Side-chain swaps in a nanobody designed against a discoidin domain-containing protein

The target was a discoidin domain-containing protein from Pseudomonadota, possibly a single domain of it.

Target sequence: MIIDGDLMFSDKQDVSATGYSSNTVEIHPNLSPAGLDMAVQIVVRSASSEAATLTVELETSSDNTAWAKVAGVAKPSGEAVFSLSLNNVAGLRKYLRLRYVVSGAFNIMSMLVAGSGFSSAARVGNLPARGQE

Starting nanobody, numbered sequentially along the chain: QVQLVESGGGLVQAGGSLRLSCTASGRTSSIKVMAWFRQAPGKERDRVSAILFSIDYTWYHDSVKGRFTISRDNAKNTVYLQMNSLKPEDTAVYYCAASRSNDFSFESRYDYWGQGTQVTVSS

Here is the predicted structure of the unmutated complex.
Amino acid sequence: MIIDGDLMFSDKQDVSATGYSSNTVEIHPNLSPAGLDMAVQIVVRSASSEAATLTVELETSSDNTAWAKVAGVAKPSGEAVFSLSLNNVAGLRKYLRLRYVVSGAFNIMSMLVAGSGFSSAARVGNLPARGQE
Amino acid sequence: QVQLVESGGGLVQAGGSLRLSCTASGRTSSIKVMAWFRQAPGKERDRVSAILFSIDYTWYHDSVKGRFTISRDNAKNTVYLQMNSLKPEDTAVYYCAASRSNDFSFESRYDYWGQGTQVTVSS
Repeated sequence: MIIDGDLMFSDKQDVSATGYSSNTVEIHPNLSPAGLDMAVQIVVRSASSEAATLTVELETSSDNTAWAKVAGVAKPSGEAVFSLSLNNVAGLRKYLRLRYVVSGAFNIMSMLVAGSGFSSAARVGNLPARGQE
Repeated sequence: QVQLVESGGGLVQAGGSLRLSCTASGRTSSIKVMAWFRQAPGKERDRVSAILFSIDYTWYHDSVKGRFTISRDNAKNTVYLQMNSLKPEDTAVYYCAASRSNDFSFESRYDYWGQGTQVTVSS
């Protein structure tokens, strides 16, 4: 699997108020063959405090204008890396985006990943450009 | 309980290189993050680099990007810091630290600390 900018929702995005990922991700017809696990991989690179909270909501759209929420995950306390599995998410359309619901401020890297099985610890591909901050 | 032992510090001329090692022993399977911190005389301790084991995500302080590289040897429970193009301002005691949580941003999240190894960069 290739990890590049076309699969990134956020590339080191500063999120200081509830809002959307800077990018949308288009699901390519062959990105999710039947039986492959898919997830949104989230890396919190910094947070304003340990008390700050983040919930990541997945939204989908057929036309990039009308969006519906289809899934969400709260950032676990003490975890800078977590994921939102798409395996049981019904109703995915051509376009995806994330909504970040925050108390406090965060710097976020997030991307769509696919592979044969993974967990919140993310077994799939490398993050873009190792060592970038 | 986890114990961390640093090695590889020393005296080096500016422009030179050193490789620090940190070997973990004990209940190492609980460790999710290892990091290098440094503290110069009279300064607060700063995070230099970190590695998240779950996805091999590496983080670097801006002052060391492009010069320092963190890596690990999982078979030896060892993390390395390759320090190239050293400058006098890199002079500090370097500490290895480890966390049982993936939250590498806060010093308070590091459960285990080594005793430190001195790095001195002369001009």

Binding was never measured; all structures and effects described here were computed predictions.

Trial 1 made the swap D103V in the binder's CDR3. The starting design could not be placed reliably on the target, so Asp103 had no assignable partners. Predicted association was disfavored relative to the starting design. The variant also lacked a dependable placement, leaving the cost of removing this negative charge unexplained.

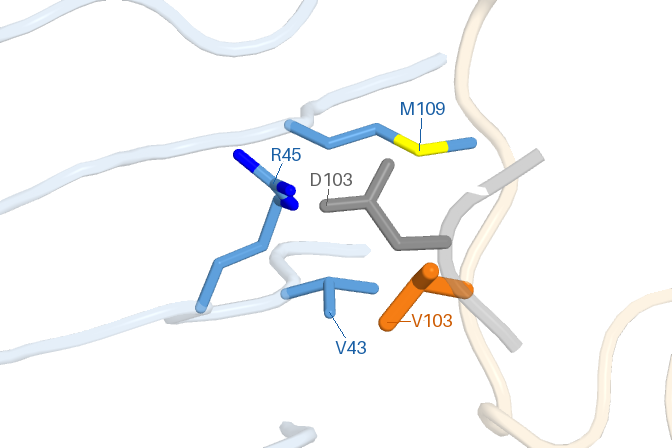
D103V near target Val43, Arg45 and Met109, with the old binder laid onto the new pose (old side chain gray, new one orange, target residues blue). Only one of the repeated predictions is pictured each time, with dashes for its possible hydrogen bonds; the discussion ignores those that don't recur across predictions.

Trial 2 applied R109A to the starting design, trimming a positively charged CDR3 residue of unknown contacts to a methyl group. The swap was expected to weaken binding. The complex remained uncertain, and the swap was dropped.

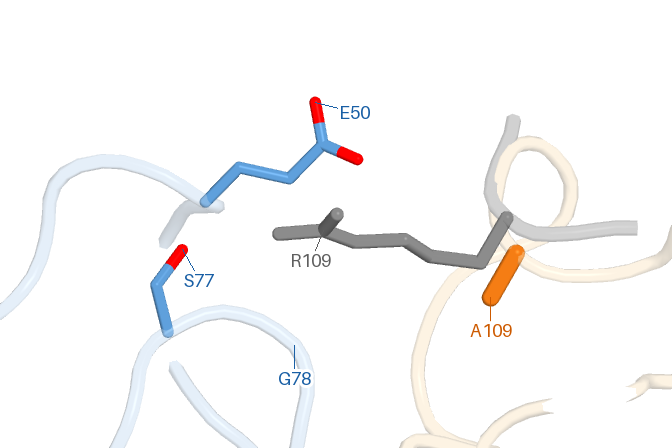
R109A with target Glu50, Ser77 and Gly78.

Trial 3 tested I55F, exchanging a branched CDR2 side chain, whose partners were unresolved, for an aromatic ring. This binder underperformed the starting design in the prediction. No trustworthy contacts emerged to show why.

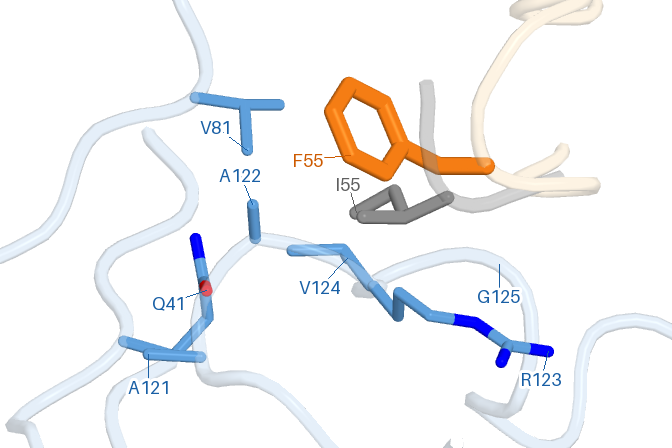
I55F with target Gln41, Val81 and Ala121 to Gly125.

Trial 4 combined D103P/R109T, removing opposite charges from CDR3, neither with a known partner. The pair was a predicted setback for binding. Proline restricts the backbone, but the placement stayed unsettled and neither swap could be singled out.

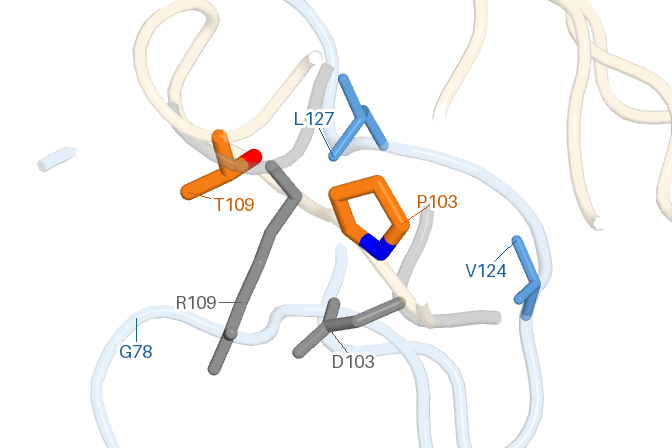
D103P/R109T near target Gly78, Val124 and Leu127, with the old binder laid onto the new pose.

Trial 5 introduced L52G, deleting a hydrophobic CDR2 side chain with no established contacts. The modelled binder appeared to hold the target less tightly. Glycine may have loosened the loop, although no reliable complex supported that inference.

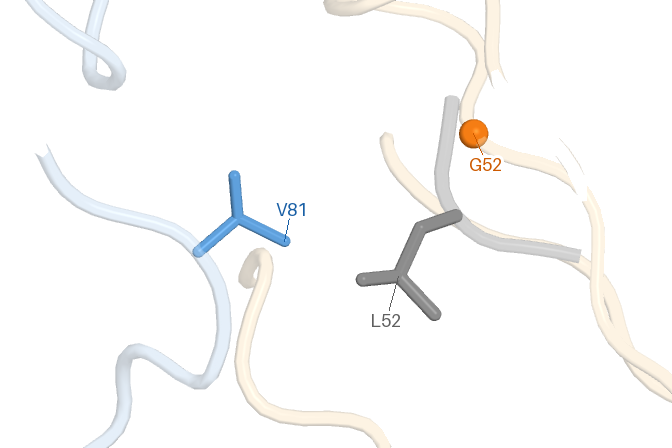
L52G with target Val81.

Trial 6 placed arginines in CDR2 and CDR3 through W59R/D103R; neither Trp59 nor Asp103 had defined partners. Computed association was less favorable than for the starting design. With the binding mode still unclear, the lost ring could not be separated from the reversed charge.

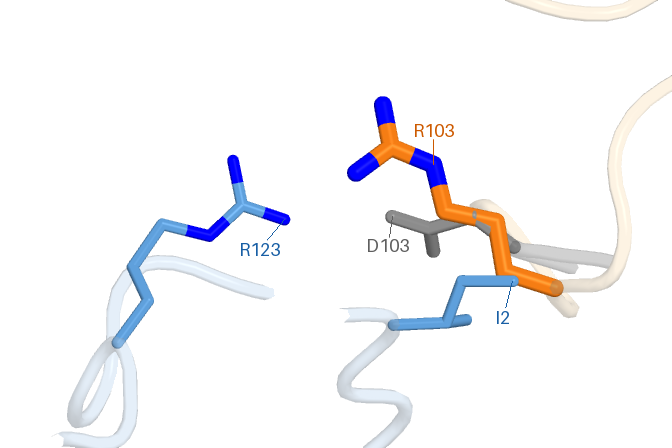
D103R near target Ile2 and Arg123, with the old binder laid onto the new pose.

Trial 7 altered neighboring CDR2 residues, both of undetermined contacts, with Y57R/T58S. Weaker binding was expected from the pair. The variant again had no credible placement to explain the decline.

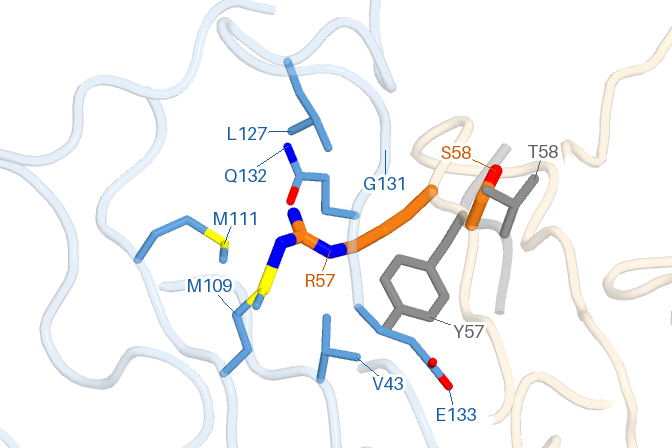
Y57R/T58S with target residues including Val43, Met109, Met111 and Gln132.

Trial 8 used S54K to put a long, positive side chain in place of a CDR2 serine with no assigned partner. The variant was predicted to perform much like the starting design. Its position on the target was no clearer, and the swap was not kept.

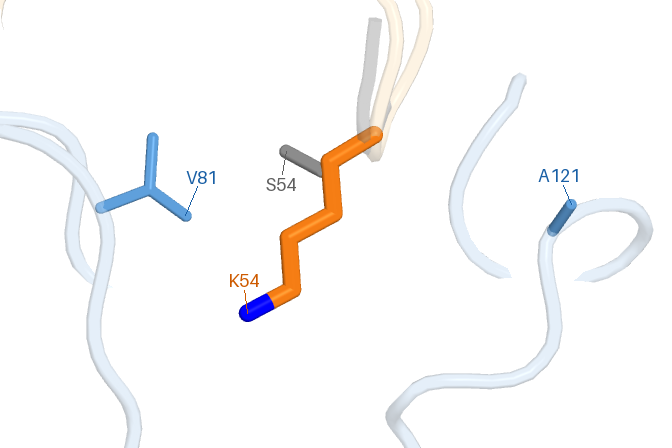
S54K with target Val81 and Ala121.

Trial 9 made the binder's Ile55, still without known contacts, polar through I55N. Binding was predicted to suffer. No dependable interface accounted for this, and the starting sequence remained the working design.

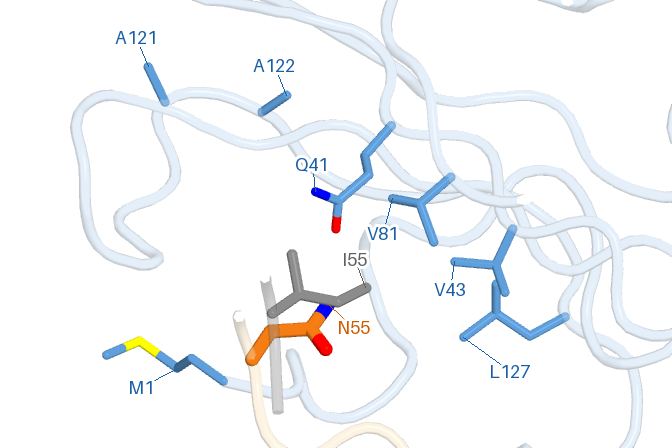
I55N with target residues including Gln41, Val43, Val81 and Ala121.

Trial 10 introduced S105Y, replacing a small CDR3 residue of unresolved contacts with a large aromatic one. The binder appeared to bind more tightly in the prediction, and it became the working design. The complex now had a credible arrangement, with Tyr105 lying against the target strand formed by Val44, Arg45, Ser46 and Ala47. A broad ring can cover backbone and side chains along a strand, and this probably supplied an anchor that serine was too small to provide.

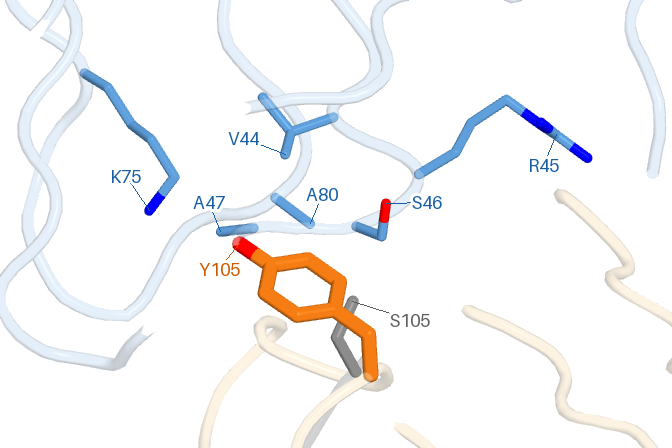
S105Y with target Val44 to Ala47, Lys75 and Ala80.

Trial 11 lengthened an acidic CDR3 side chain with D103E. In the working design, Asp103 formed a salt bridge with target Lys75, rested against Gly78, and hydrogen-bonded to the backbone of Gly78 and Glu79. Predicted association was strongly favored over the working design, and the swap was carried forward. Glu103 kept the salt bridge and lay against Gly78 and Glu79, without the aspartate's hydrogen bonds. Elsewhere, binder Ser101 gained a hydrogen bond to the Gly78 backbone, and framework Tyr60 met target Glu133. The extra methylene may have let the charge reach Lys75 while CDR3 settled more comfortably against this target loop.

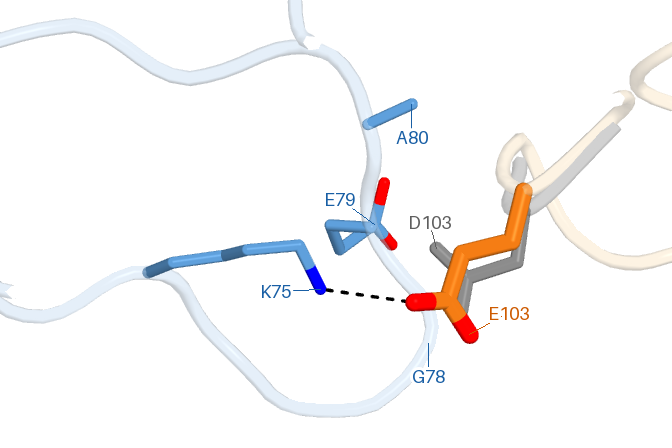
D103E with target Lys75, Gly78, Glu79 and Ala80.

Trial 12 paired D56G/E103D. The binder's Asp56, in CDR2, had no persistent partner, while Glu103 bridged to target Lys75 and touched Gly78 and Glu79. The pair was expected to make binding much weaker and was discarded. Gly56 only grazed target Gln132. Asp103 retained the salt bridge and recovered its earlier hydrogen bonds, but the bond from Ser101 to Gly78 disappeared. Undoing the previous swap plausibly explained much of the loss, although a more flexible CDR2 could have contributed.

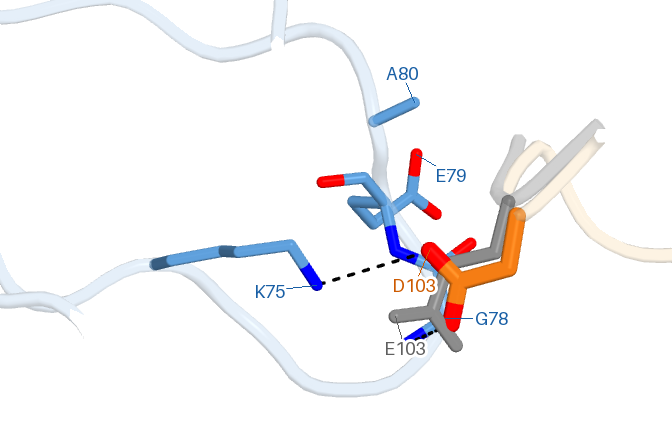
E103D with target Lys75, Gly78, Glu79 and Ala80.

Trial 13 combined I55L/N102T. The binder's Ile55 had rested on target Val81, and Asn102, in CDR3, had hydrogen-bonded to Glu79. The variant outperformed the working design in the prediction and replaced it. Leu55 kept the Val81 contact and also reached Ser119. Thr102 preserved the bond to Glu79, formed a backbone-to-backbone hydrogen bond with Gly78, bonded to the Ala80 backbone, and nestled against Ala80 and Val81. Threonine offers both a hydroxyl and a methyl group, which may suit this junction of a polar loop and a hydrophobic strand residue. Neither swap was tested alone, so the credit belonged to the pair.

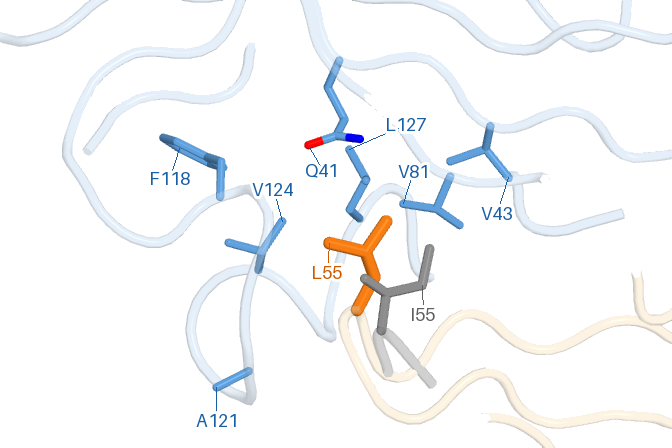
I55L with target residues including Gln41, Val43, Val81 and Phe118.

Trial 14 changed CDR3 with E103N/Y105D. Glu103 had paired with target Lys75 and lain along Gly78 to Ala80, while Tyr105 had covered Val44 to Ala47 and Ala80. Together the swaps were a large predicted setback and were not retained. Neutral Asn103 lost the salt bridge and merely brushed the loop. Asp105 touched Ser46 and hydrogen-bonded to the Ala47 backbone. Binder Lys32 lost its salt bridge to target Glu79, and Thr102 lost its backbone bond with Gly78 and its packing against Ala80. New contacts, from binder Leu52 to Val81, Phe104 to Val43 and the Thr102 backbone to Glu79, did not compensate. Removing both the charge pair and the ring probably shifted CDR3.

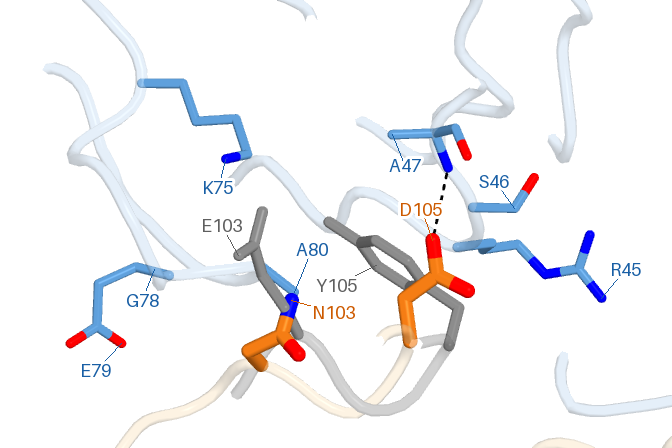
E103N/Y105D with target Arg45 to Ala47, Lys75 and Gly78 to Ala80.

Trial 15 tested Y57R alone. In CDR2, Tyr57 had lain against target Val43, Arg45, Met109 and Gln132, and hydrogen-bonded to Arg45. The modelled binder appeared to bind far less tightly, and the swap was rejected. The complex could no longer be placed reliably. Arginine probably suited the hydrophobic Val43 and Met109 poorly and brought a like charge close to Arg45, consistent with the decline in trial 7.

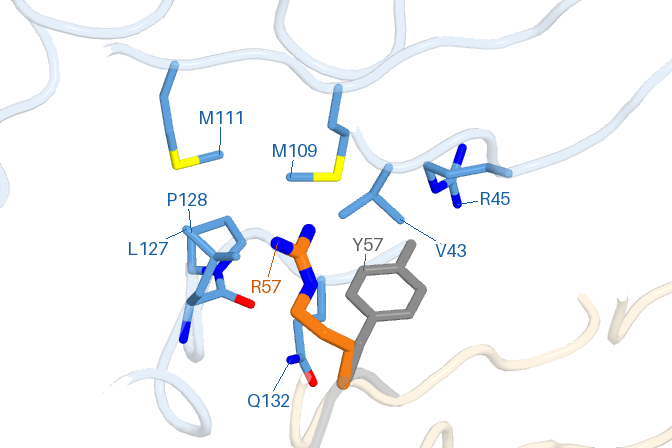
Y57R near target Val43, Arg45, Met109 and Gln132, with the variant laid onto the earlier design's pose.

Trial 16 applied Y105V to the tyrosine that spanned target Val44 to Ala47 and Ala80. Computed association was strongly disfavored relative to the working design, which stayed unchanged. Val105 reached only Ser46. As in trial 14, Lys32 lost its salt bridge and Thr102 lost the same contacts with Gly78 and Ala80, despite a new Thr102 backbone bond to Glu79 and a contact between binder Phe104 and target Ala80. Since serine, aspartate and valine all fell short here, the breadth of the ring seemed to matter more than hydrophobicity alone.

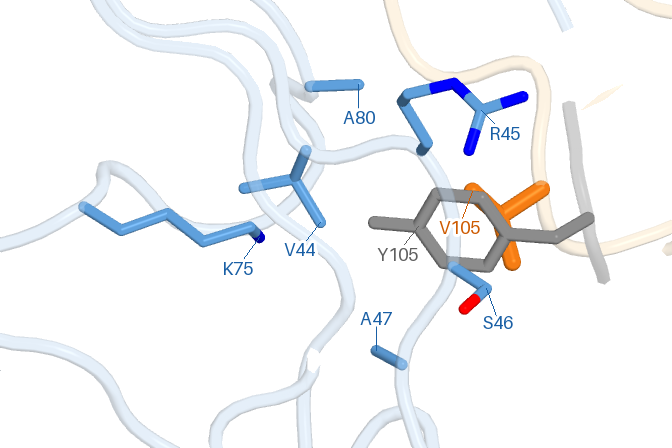
Y105V with target Val44 to Ala47, Lys75 and Ala80.

The best design overall came from trial 13 and carried I55L/N102T/D103E/S105Y. It was predicted to bind far better than the starting nanobody, with a confidently modelled interface.

Final sequence: QVQLVESGGGLVQAGGSLRLSCTASGRTSSIKVMAWFRQAPGKERDRVSAILFSLDYTWYHDSVKGRFTISRDNAKNTVYLQMNSLKPEDTAVYYCAASRSTEFYFESRYDYWGQGTQVTVSS

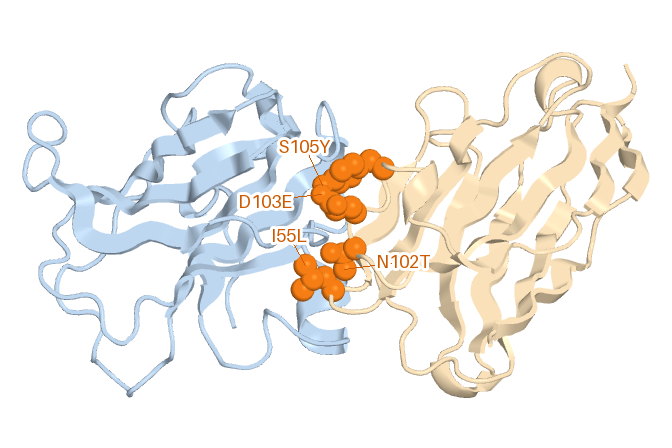
The whole final complex, with the target pale blue, the binder pale orange and side chains that differ from the start as orange spheres.

The predictions favored a binder that set aromatic rings on the target's strands and polar groups along its loops. The best-supported choices were tyrosine at binder position 105, across target Val44 to Ala47; tyrosine at 57, against Val43, Arg45 and Met109; and glutamate at 103, long enough to pair with Lys75 while Ser101 bonded to Gly78. Leucine at 55 and threonine at 102 were favored jointly, around target Val81 and the Gly78 to Ala80 loop.

Other modelled contacts were less directly tested. Binder Lys32 and Arg109 formed salt bridges with target Glu79 and Glu50, respectively, and Ser108 hydrogen-bonded to Glu50. Binder Phe104 lay against Arg45, and Phe106 against Ala47, Ser49 and Glu50. Near the end of the target chain, binder Thr58 and the Asp56 backbone bonded to Gln132, while framework Tyr60 and Lys65 touched Glu133.

The predictions argued against small side chains at 105, arginine at 57, and shortening or neutralizing the acid at 103. More tentatively, because the evidence came from uncertain complexes, they also disfavored phenylalanine or asparagine at 55, glycine at 52 and removal of the positive charge at 109.